# A minibinder at the surface of a proteasome beta subunit

The target is proteasome subunit beta from the DPANN group.

Target sequence: MEKNYKKGTTTVGVVCKDGVILAADKRASMGYLIANKEIEKIFKITDNIALTIAGVAADGQKLAEILRAEMELYEMNTDTKPNLTVASNLMSNIIFGRAKSFLPYIVQLILGGKDEGNSFGLFTQDPSGSNIKETKFHATGSGSPMAFGVLENNYKENISVDDGIKLVVCALASALKRDMATGEGVDVIIIDNKGFRRIGKDKIGELLKVKSINT

Starting binder sequence: DDLKEIYKEALARFAARKLQEIQGPDFELENVTSKYQEKYGKPLEITLDVGGEPIKVRIYIKNGKVVIEEVN

Computed backbone of the complex, before any changes:
């Protein structure tokens, strides 16, 4: 039964020309309980930093809470707002502390956000505390092989945010084996120069229809 | 009573060490705590992972010293 949390989860991150996109399915456990119950898998950390969580949901929620606190402490200590790289280092240290104690967090994370020089990026982390910068895209969770197939075949350097949204929805649709034309069942966020915003299902549906109208 | 005071002291030392490990060698808990207290007029409250359990702590300056204690 605990493996069911991993099997329902696919998360995706995509680096775009002027922003970064994080996306995830909203599906909860498929065990005895409610199949239509949705669980949040993308957490805002700051206006410029968010993360996705694949794995044990309780661990992910606690990690987001802990990271937010450490980011505030960092700012108080340095008088500098932490960027994505700093956030990734703080999170890596949090996870590594538990890995050393043989009680690891059972999660795969994608951190996305704004970094040095108005750049946008992704970092990925696993239960060992490893911290890997991704320059294009990444996927985690049980559906990641299917999501990678879509991402690898369709990602282009300097992809626009709008095209990136279509790409992550297609990647998630492949992983879930579902029609995502209405945008239901996915959570999509953007971080760009205007900060963090969550994209509603109606807007996602509109973006998918615009592509089908073009020549 | 003596066991409760031993626990409180151990938790405070663990919390200070844990924050130092996460933040790095240039982290100065007393300075951060003082800045927070001046800015917001209240103790800093954060959640720490203690042996796999989330423990909420309160951190503040009392009589020129940093105090860390568990929030129940």
């Amino acid at each position: 039964m605990e493996k069911n949390y991993k099997k329902g989860t696919t998360t995706v991150g995509v680096v775009c020309k002027d922003g970064v996109i994080l996306a995830a399915d909203k599906r909860a456990s498929m065990g005895y309980l409610i199949a239509n119950k949705e669980i949040e898998k993308i957490f805002k950390i700051t206006d410029n930093i968010a993360l996705t969580i694949a794995g044990v949901a309780a661990d992910g929620q606690k990690l987001a809470e802990i990271l937010r606190a450490e980011m505030e402490l960092y700012e108080m200590n340095t008088d500098t707002k932490p960027n994505l790289t700093v956030a990734s280092n703080l999170m890596s240290n949090i996870i590594f502390g538990r890995a050393k104690s043989f009680l690891p967090y059972i999660v795969q994370l994608i951190l996305g956000g704004k970094d040095e020089g108005n750049s946008f990026g992704l970092f990925t982390q696993d239960p060992s505390g490893s911290n890997i910068k991704e320059t294009k895209f990444h996927a985690t969770g049980s559906g990641s092989p299917m999501a990678f197939g879509v991402l690898e075949n369709n990602y282009k350097e300097n992809i626009s945010v709008d095209d990136g949204i279509k790409l992550v929805v297609c990647a998630l649709a492949s992983a879930l084996k579902r029609d995502m034309a209405t945008g239901e069942g996915v959570d999509v966020i953007i971080i760009d120069n205007k900060g963090f915003r969550r994209i509603g299902k109606d807007k996602i549906g509109e973006l998918l229809k615009v592509k089908s109208i073009n020549t | 009573d003596d066991l409760k005071e031993i626990y409180k002291e151990a938790l405070a030392r663990f919390a200070a060490r844990k924050l130092q490990e996460i933040q790095g060698p240039d982290f100065e808990l007393e300075n951060v705590t003082s800045k927070y207290q001046e800015k917001y007029g209240k103790p800093l409250e954060i959640t720490l992972d203690v042996g796999g359990e989330p423990i909420k702590v309160r951190i503040y300056i009392k009589n020129g010293k940093v105090v860390i204690e568990e929030v129940n």

Every structure and every verdict on binding here comes from prediction, and none has been measured.

## Helix against helix

The first round puts isoleucine in place of Val32, a residue of the binder's second helix that rests against the target's Leu73, Met76 and Asn77. The replacement seems to hurt predicted binding, and the starting sequence remains the working design. The variant cannot be placed reliably on the target, so its contacts are unknown. Isoleucine is only one carbon larger than valine, which suggests that the site has little room to spare.

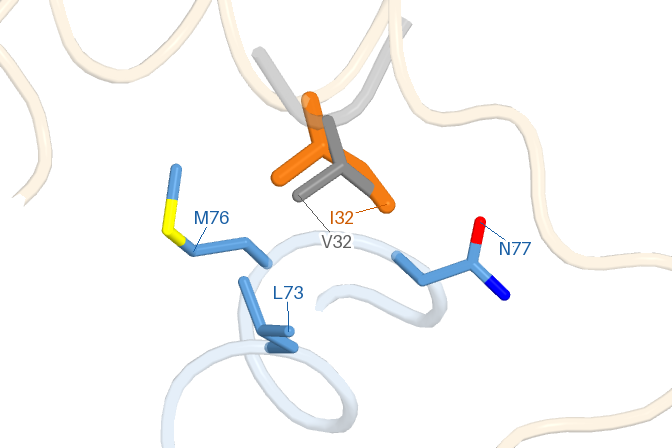
Isoleucine in place of Val32 beside the target's Leu73, Met76 and Asn77, with the old side chain gray, the new one orange and target residues blue. Only one of the repeated predictions is pictured each time, with dashes for its possible hydrogen bonds; only those that persist from model to model count as bonds in the text.

Next comes arginine in place of Ile22, in the binder's first helix. The isoleucine lies against the target's Glu70 and Ile94, and its backbone forms a hydrogen bond to Asn93. This variant is predicted to underperform the working design and is set aside. No dependable arrangement of the complex emerges. A charged group may be a poor substitute for a hydrocarbon beside Ile94, even with a glutamate nearby.

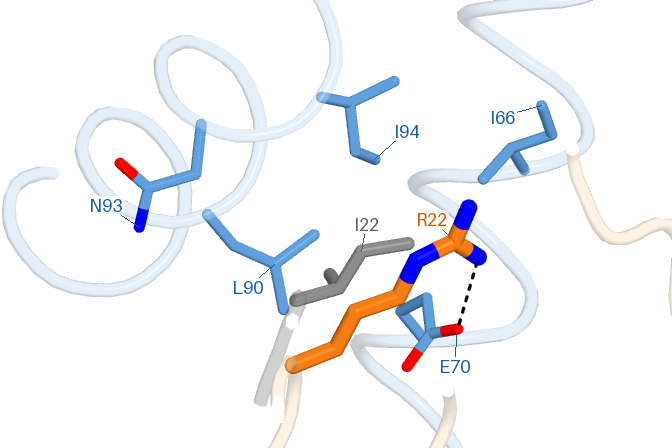
Arginine in place of Ile22, with the target's Ile66, Glu70, Leu90, Asn93 and Ile94.

The third round tries lysine in place of Asn31, a second-helix residue with no lasting contact with the target. Modelled engagement of the target intensifies, and Lys31 enters the working design. It lies along the target's Asn77 and hydrogen-bonds to that residue's backbone, probably because lysine spans a gap that asparagine cannot. Elsewhere, the binder's Tyr36 meets the target's Met76, while the binder's Asp49 loses its packing against the target's Arg98.

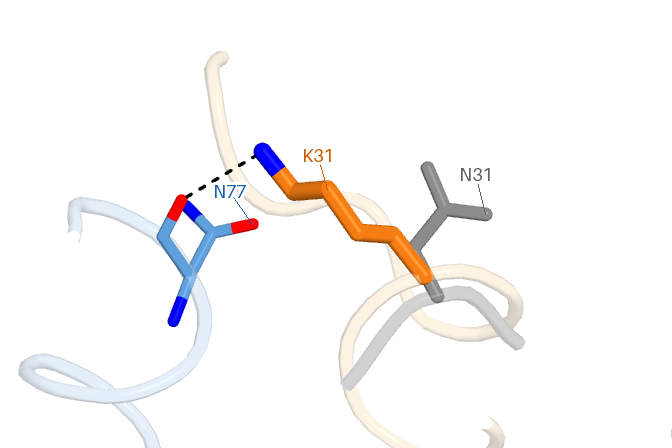
Lysine in place of Asn31, with the target's Asn77.

Tyrosine in place of Ile22 again alters the side chain that touches the target's Glu70 and Ile94. In the computed complex, this variant binds about as favorably as the working design, which keeps its isoleucine. Tyrosine preserves both contacts and the backbone hydrogen bond to Asn93. Since a large ring is tolerated, arginine's difficulty is more plausibly a matter of charge than of bulk.

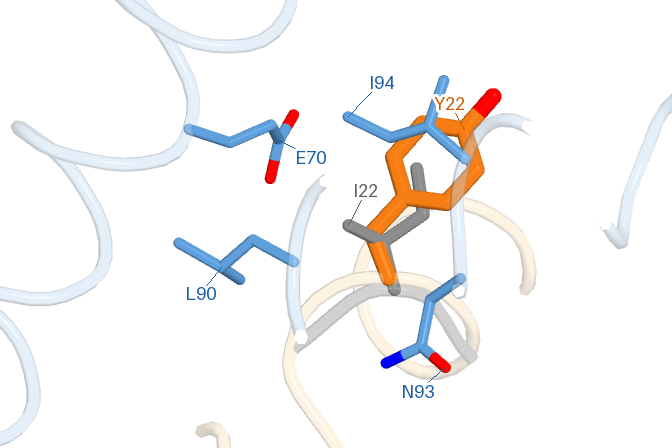
Tyrosine in place of Ile22, with the target's Glu70, Leu90, Asn93 and Ile94.

## The loop between the strands

The fifth round sets aspartate in place of Gly51, a binder loop residue with no regular partner on the target. The variant gains predicted affinity, and Asp51 is carried forward. It only grazes the target's Ser101 and Leu103, while the binder's Asp49 recovers its packing against the target's Arg98. Such light contacts hardly explain the gain. Aspartate may restrain the loop, or its charge may suit a stretch of target that carries Arg98 and Lys100.

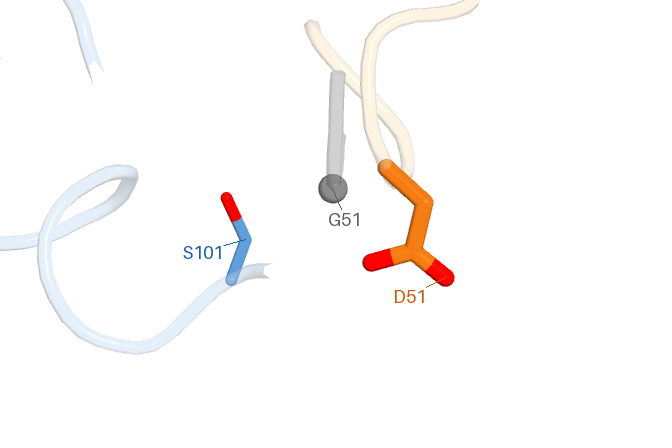
Aspartate in place of Gly51, with the target's Ser101.

## The target helix from Glu70 to Asn77

Leucine in place of Gln23 changes a first-helix residue that hydrogen-bonds to both the backbone and the side chain of the target's Glu70, and also touches Leu73 and Tyr74. In the prediction this seems to hurt binding severely, so Gln23 stays. Leucine touches all three target residues but makes neither hydrogen bond. The binder's Tyr40 and Asp49 also lose their packing against the target's Met76 and Arg98, respectively. New salt bridges, from the binder's Lys31 and Lys39 to the target's Asp79 and Glu72, do not compensate. The site appears to need glutamine's polar amide.

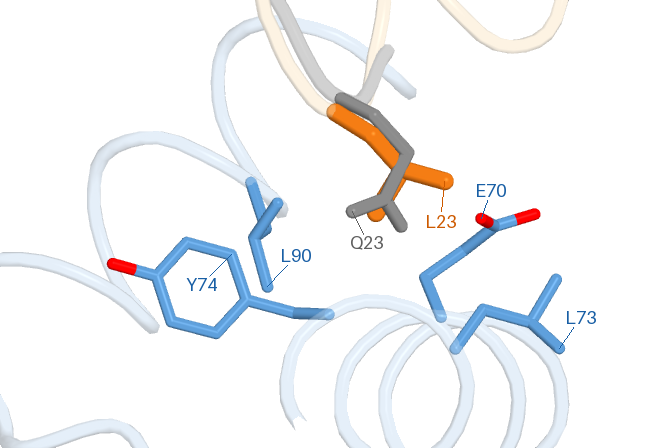
Leucine in place of Gln23, with the target's Glu70, Leu73, Tyr74 and Leu90.

Isoleucine in place of Val32 is now tried in a binder carrying Lys31 and Asp51, where the valine still sits against the target's Leu73, Met76 and Asn77. The variant is predicted to underperform the working design by a wide margin and is dropped. Isoleucine keeps Met76 and Asn77 but loses Leu73. The binder's Asp26 loses its backbone hydrogen bond to Asn77, and Lys31 lets go of that residue entirely, while the binder's Leu19 and Pro54 pick up the target's Leu73 and Lys62. The extra carbon seems to lever the binder into a slightly different seat.

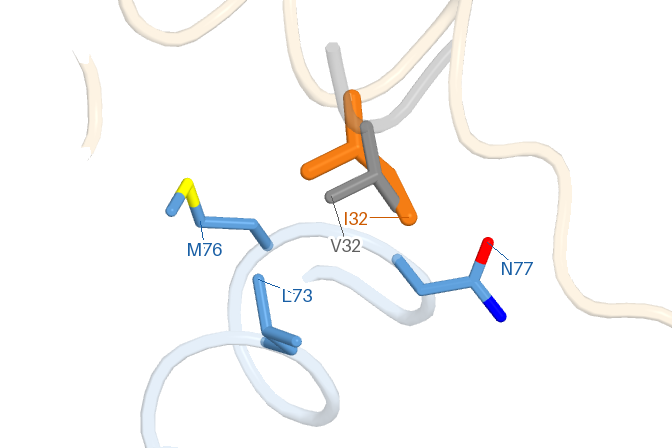
Isoleucine in place of Val32, with the target's Leu73, Met76 and Asn77.

## The first strand and the end of the second helix

The eighth round places glutamate at the position of Thr47, a residue of the binder's first strand that makes no consistent target contact. Predicted engagement strengthens, and Glu47 joins the working design. It forms a salt bridge with the target's Lys62, and this pairing of opposite charges is the likely benefit. The binder's Lys39 also gains a salt bridge to the target's Glu72 and a contact with Met76, as the binder's Tyr40 leaves that methionine.

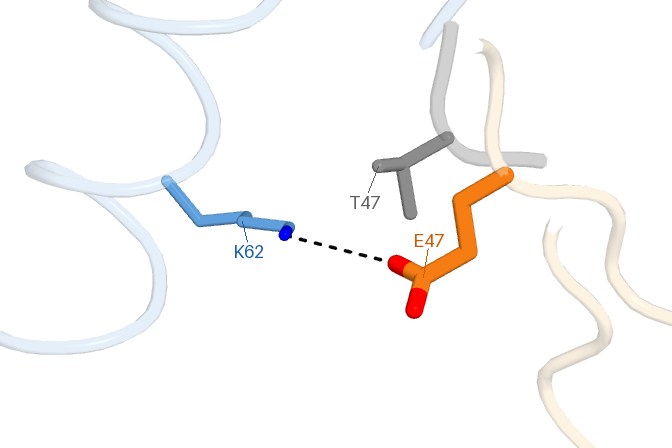
Glutamate in place of Thr47, with the target's Lys62.

Phenylalanine in place of Tyr40 removes the hydroxyl from a second-helix residue that now leans on the target's Glu72 and hydrogen-bonds to it. The modelled variant binds less favorably than the working design, and tyrosine is retained. The phenyl ring touches the target's Met76 instead, and the binder's Lys39 loses both of its recent contacts, although the binder's Glu21 gains a salt bridge to the target's Lys100. The hydroxyl probably helps hold the ring beside Glu72.

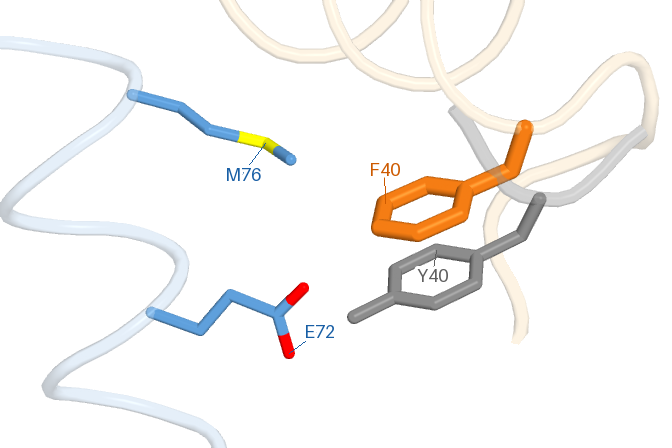
Phenylalanine in place of Tyr40, with the target's Glu72 and Met76.

Valine in place of Leu44 shortens a first-strand side chain that meets the target's Leu73. The variant loses a great deal of predicted affinity and is not kept. Valine still touches Leu73, and the binder's Glu47 even adds packing against the target's Lys62, so the contacts leave the loss unexplained. The shorter side chain may cover Leu73 less completely.

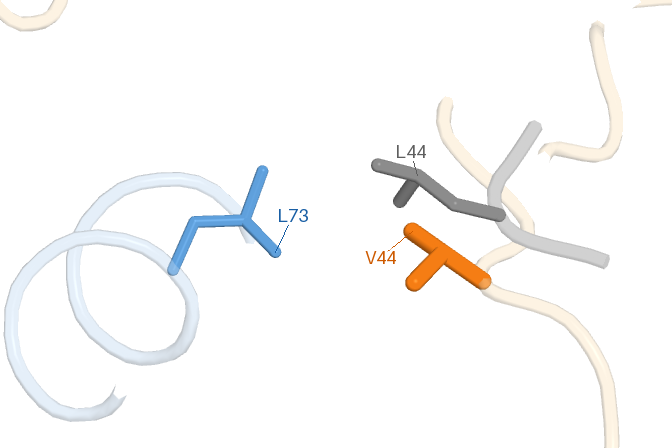
Valine in place of Leu44, with the target's Leu73.

## Around the target's Glu70 and Glu72

The next replacement is tryptophan in place of Ile46. This first-strand residue touches the target's Ala69 in the starting complex but has no stable contact in the working design. The change seems to help computed binding, and Trp46 is adopted. It hydrogen-bonds to the target's Glu70, presumably through the ring NH, a donor that isoleucine lacks and a plausible source of the gain. The binder's Glu21 also pairs with the target's Lys100, while the binder's Gln23 and Lys39 lose touch with the target's Leu73 and Met76, respectively.

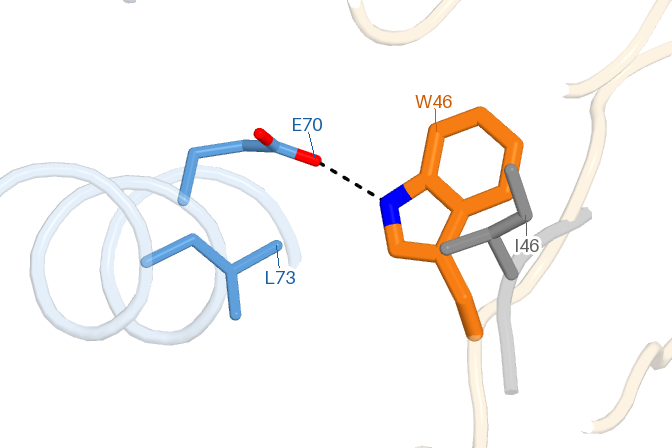
Tryptophan in place of Ile46, with the target's Glu70 and Leu73.

Tyrosine in place of Gln23 brings a ring to the position that hydrogen-bonds to the target's Glu70 and rests against Tyr74. The variant is expected to fall far short of the working design in binding, and glutamine remains. Its position on the target is too uncertain to give contacts. Together with the leucine result, this suggests that neither a hydrocarbon nor a bulky phenol can stand in for a slender amide.

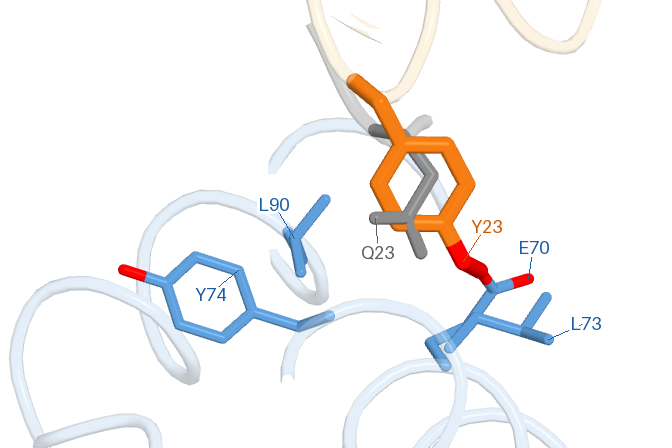
Tyrosine in place of Gln23, with the target's Glu70, Leu73, Tyr74 and Leu90.

Histidine in place of Tyr40 offers a smaller polar ring where tyrosine both lies against the target's Glu72 and hydrogen-bonds to it. Modelled engagement wanes sharply, and the working design is unchanged. Histidine keeps a hydrogen bond to Glu72 but not the packing, while the binder's Lys39 regains the target's Met76. As phenylalanine also falls short, the site probably favors tyrosine's combination of reach, ring surface and hydroxyl.

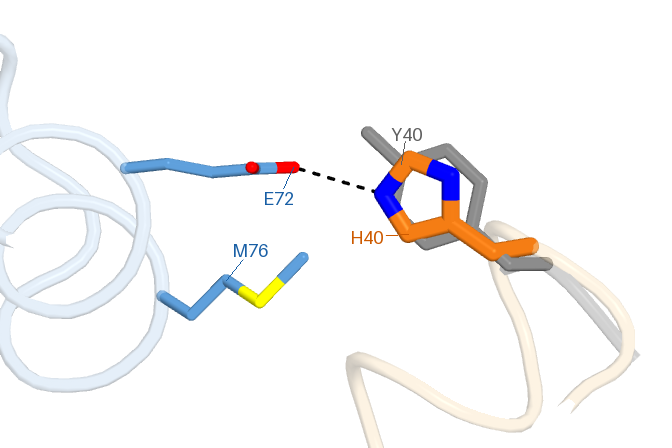
Histidine in place of Tyr40, with the target's Glu72 and Met76.

## Around the target's Met76, Asn77 and Asp79

Methionine in place of Val32 presents a longer, unbranched side chain where valine meets the target's Leu73, Met76 and Asn77. The variant is computed to bind far less favorably than the working design and is discarded. It finds no trustworthy placement on the target. Both larger residues tried here fare poorly, which points to a space fitted closely to valine.

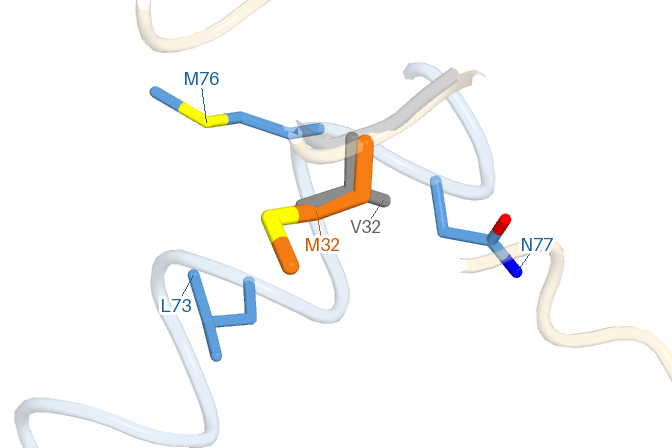
Methionine in place of Val32, overlaid on the working design's pose, with the target's Leu73, Met76 and Asn77.

Asparagine in place of Phe27 alters the loop between the binder's helices, where phenylalanine lies against the target's Asn77. Predicted affinity drops steeply, so Phe27 stays. The bound arrangement is unresolved, and any explanation is tentative. The ring may both cover Asn77 and shape the loop, from which the backbones of the binder's Asp26 and Glu28 hydrogen-bond to that same residue.

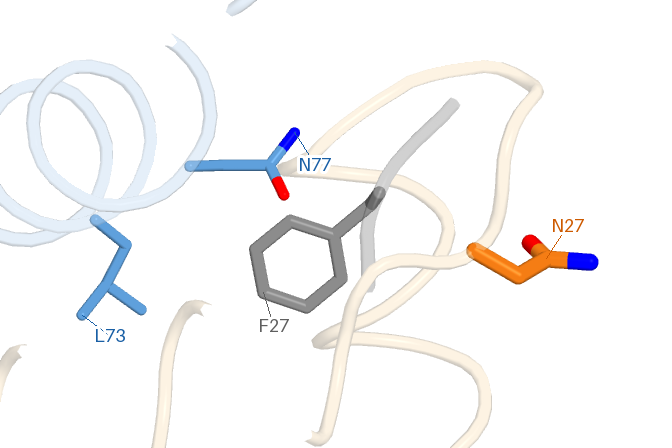
Asparagine in place of Phe27, overlaid on the working design's pose, with the target's Leu73 and Asn77.

Leucine in place of Lys35 changes a second-helix residue that runs along the target's Met76, hydrogen-bonds to its backbone and forms a salt bridge with Asp79. The replacement seems to hurt predicted binding greatly, and lysine is kept. The model offers no reliable complex to inspect. Leucine's side chain can form neither polar interaction, which is the likely cost.

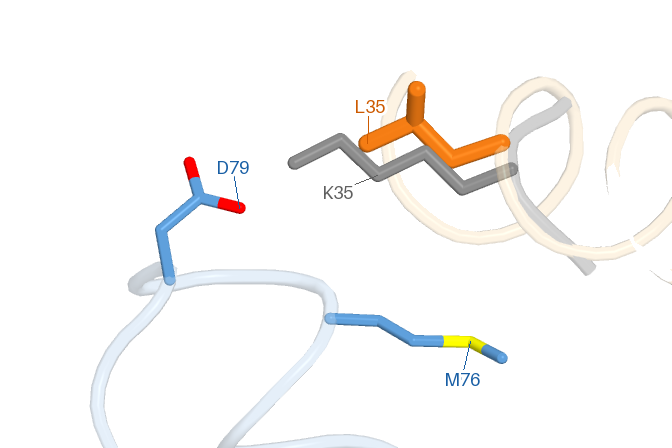
Leucine in place of Lys35, overlaid on the working design's pose, with the target's Met76 and Asp79.

## The interface as a whole

The best design of the series carries Lys31, Trp46, Glu47 and Asp51. It is predicted to bind far better than the starting design, and its interface is modelled with confidence.

Final binder sequence: DDLKEIYKEALARFAARKLQEIQGPDFELEKVTSKYQEKYGKPLEWELDVDGEPIKVRIYIKNGKVVIEEVN

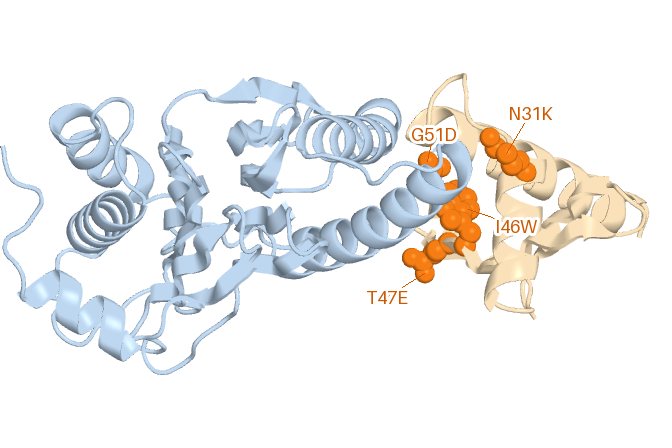
The whole final complex, with the target pale blue, the binder pale orange and the side chains that differ from the start as orange spheres.

The predictions favor a binder that fits closely along the target from Glu70 to Asp79. Around the target's Leu73, Met76 and Asn77 they prefer nonpolar side chains of particular sizes: the binder's small Val32, longer Leu44 and aromatic Phe27. Binder position 22 is more forgiving and accepts isoleucine or tyrosine.

They also favor a donor for each of the target's acidic residues in this stretch: the binder's Gln23 and Trp46 for Glu70, Tyr40 for Glu72, and Lys35 for Asp79. The predicted gains all come at binder positions lacking a steady contact at the time. Besides Trp46, these are a long Lys31 reaching the target's Asn77, an acidic Glu47 facing its Lys62 and, for less clear reasons, Asp51 in the loop.

On the binder, the predictions argue against enlarging Val32, shortening Leu44, putting arginine at position 22 or making Phe27 small and polar. They likewise disfavor trading Gln23, Lys35 or Tyr40 for side chains that supply only part of their combined packing and polar bonding.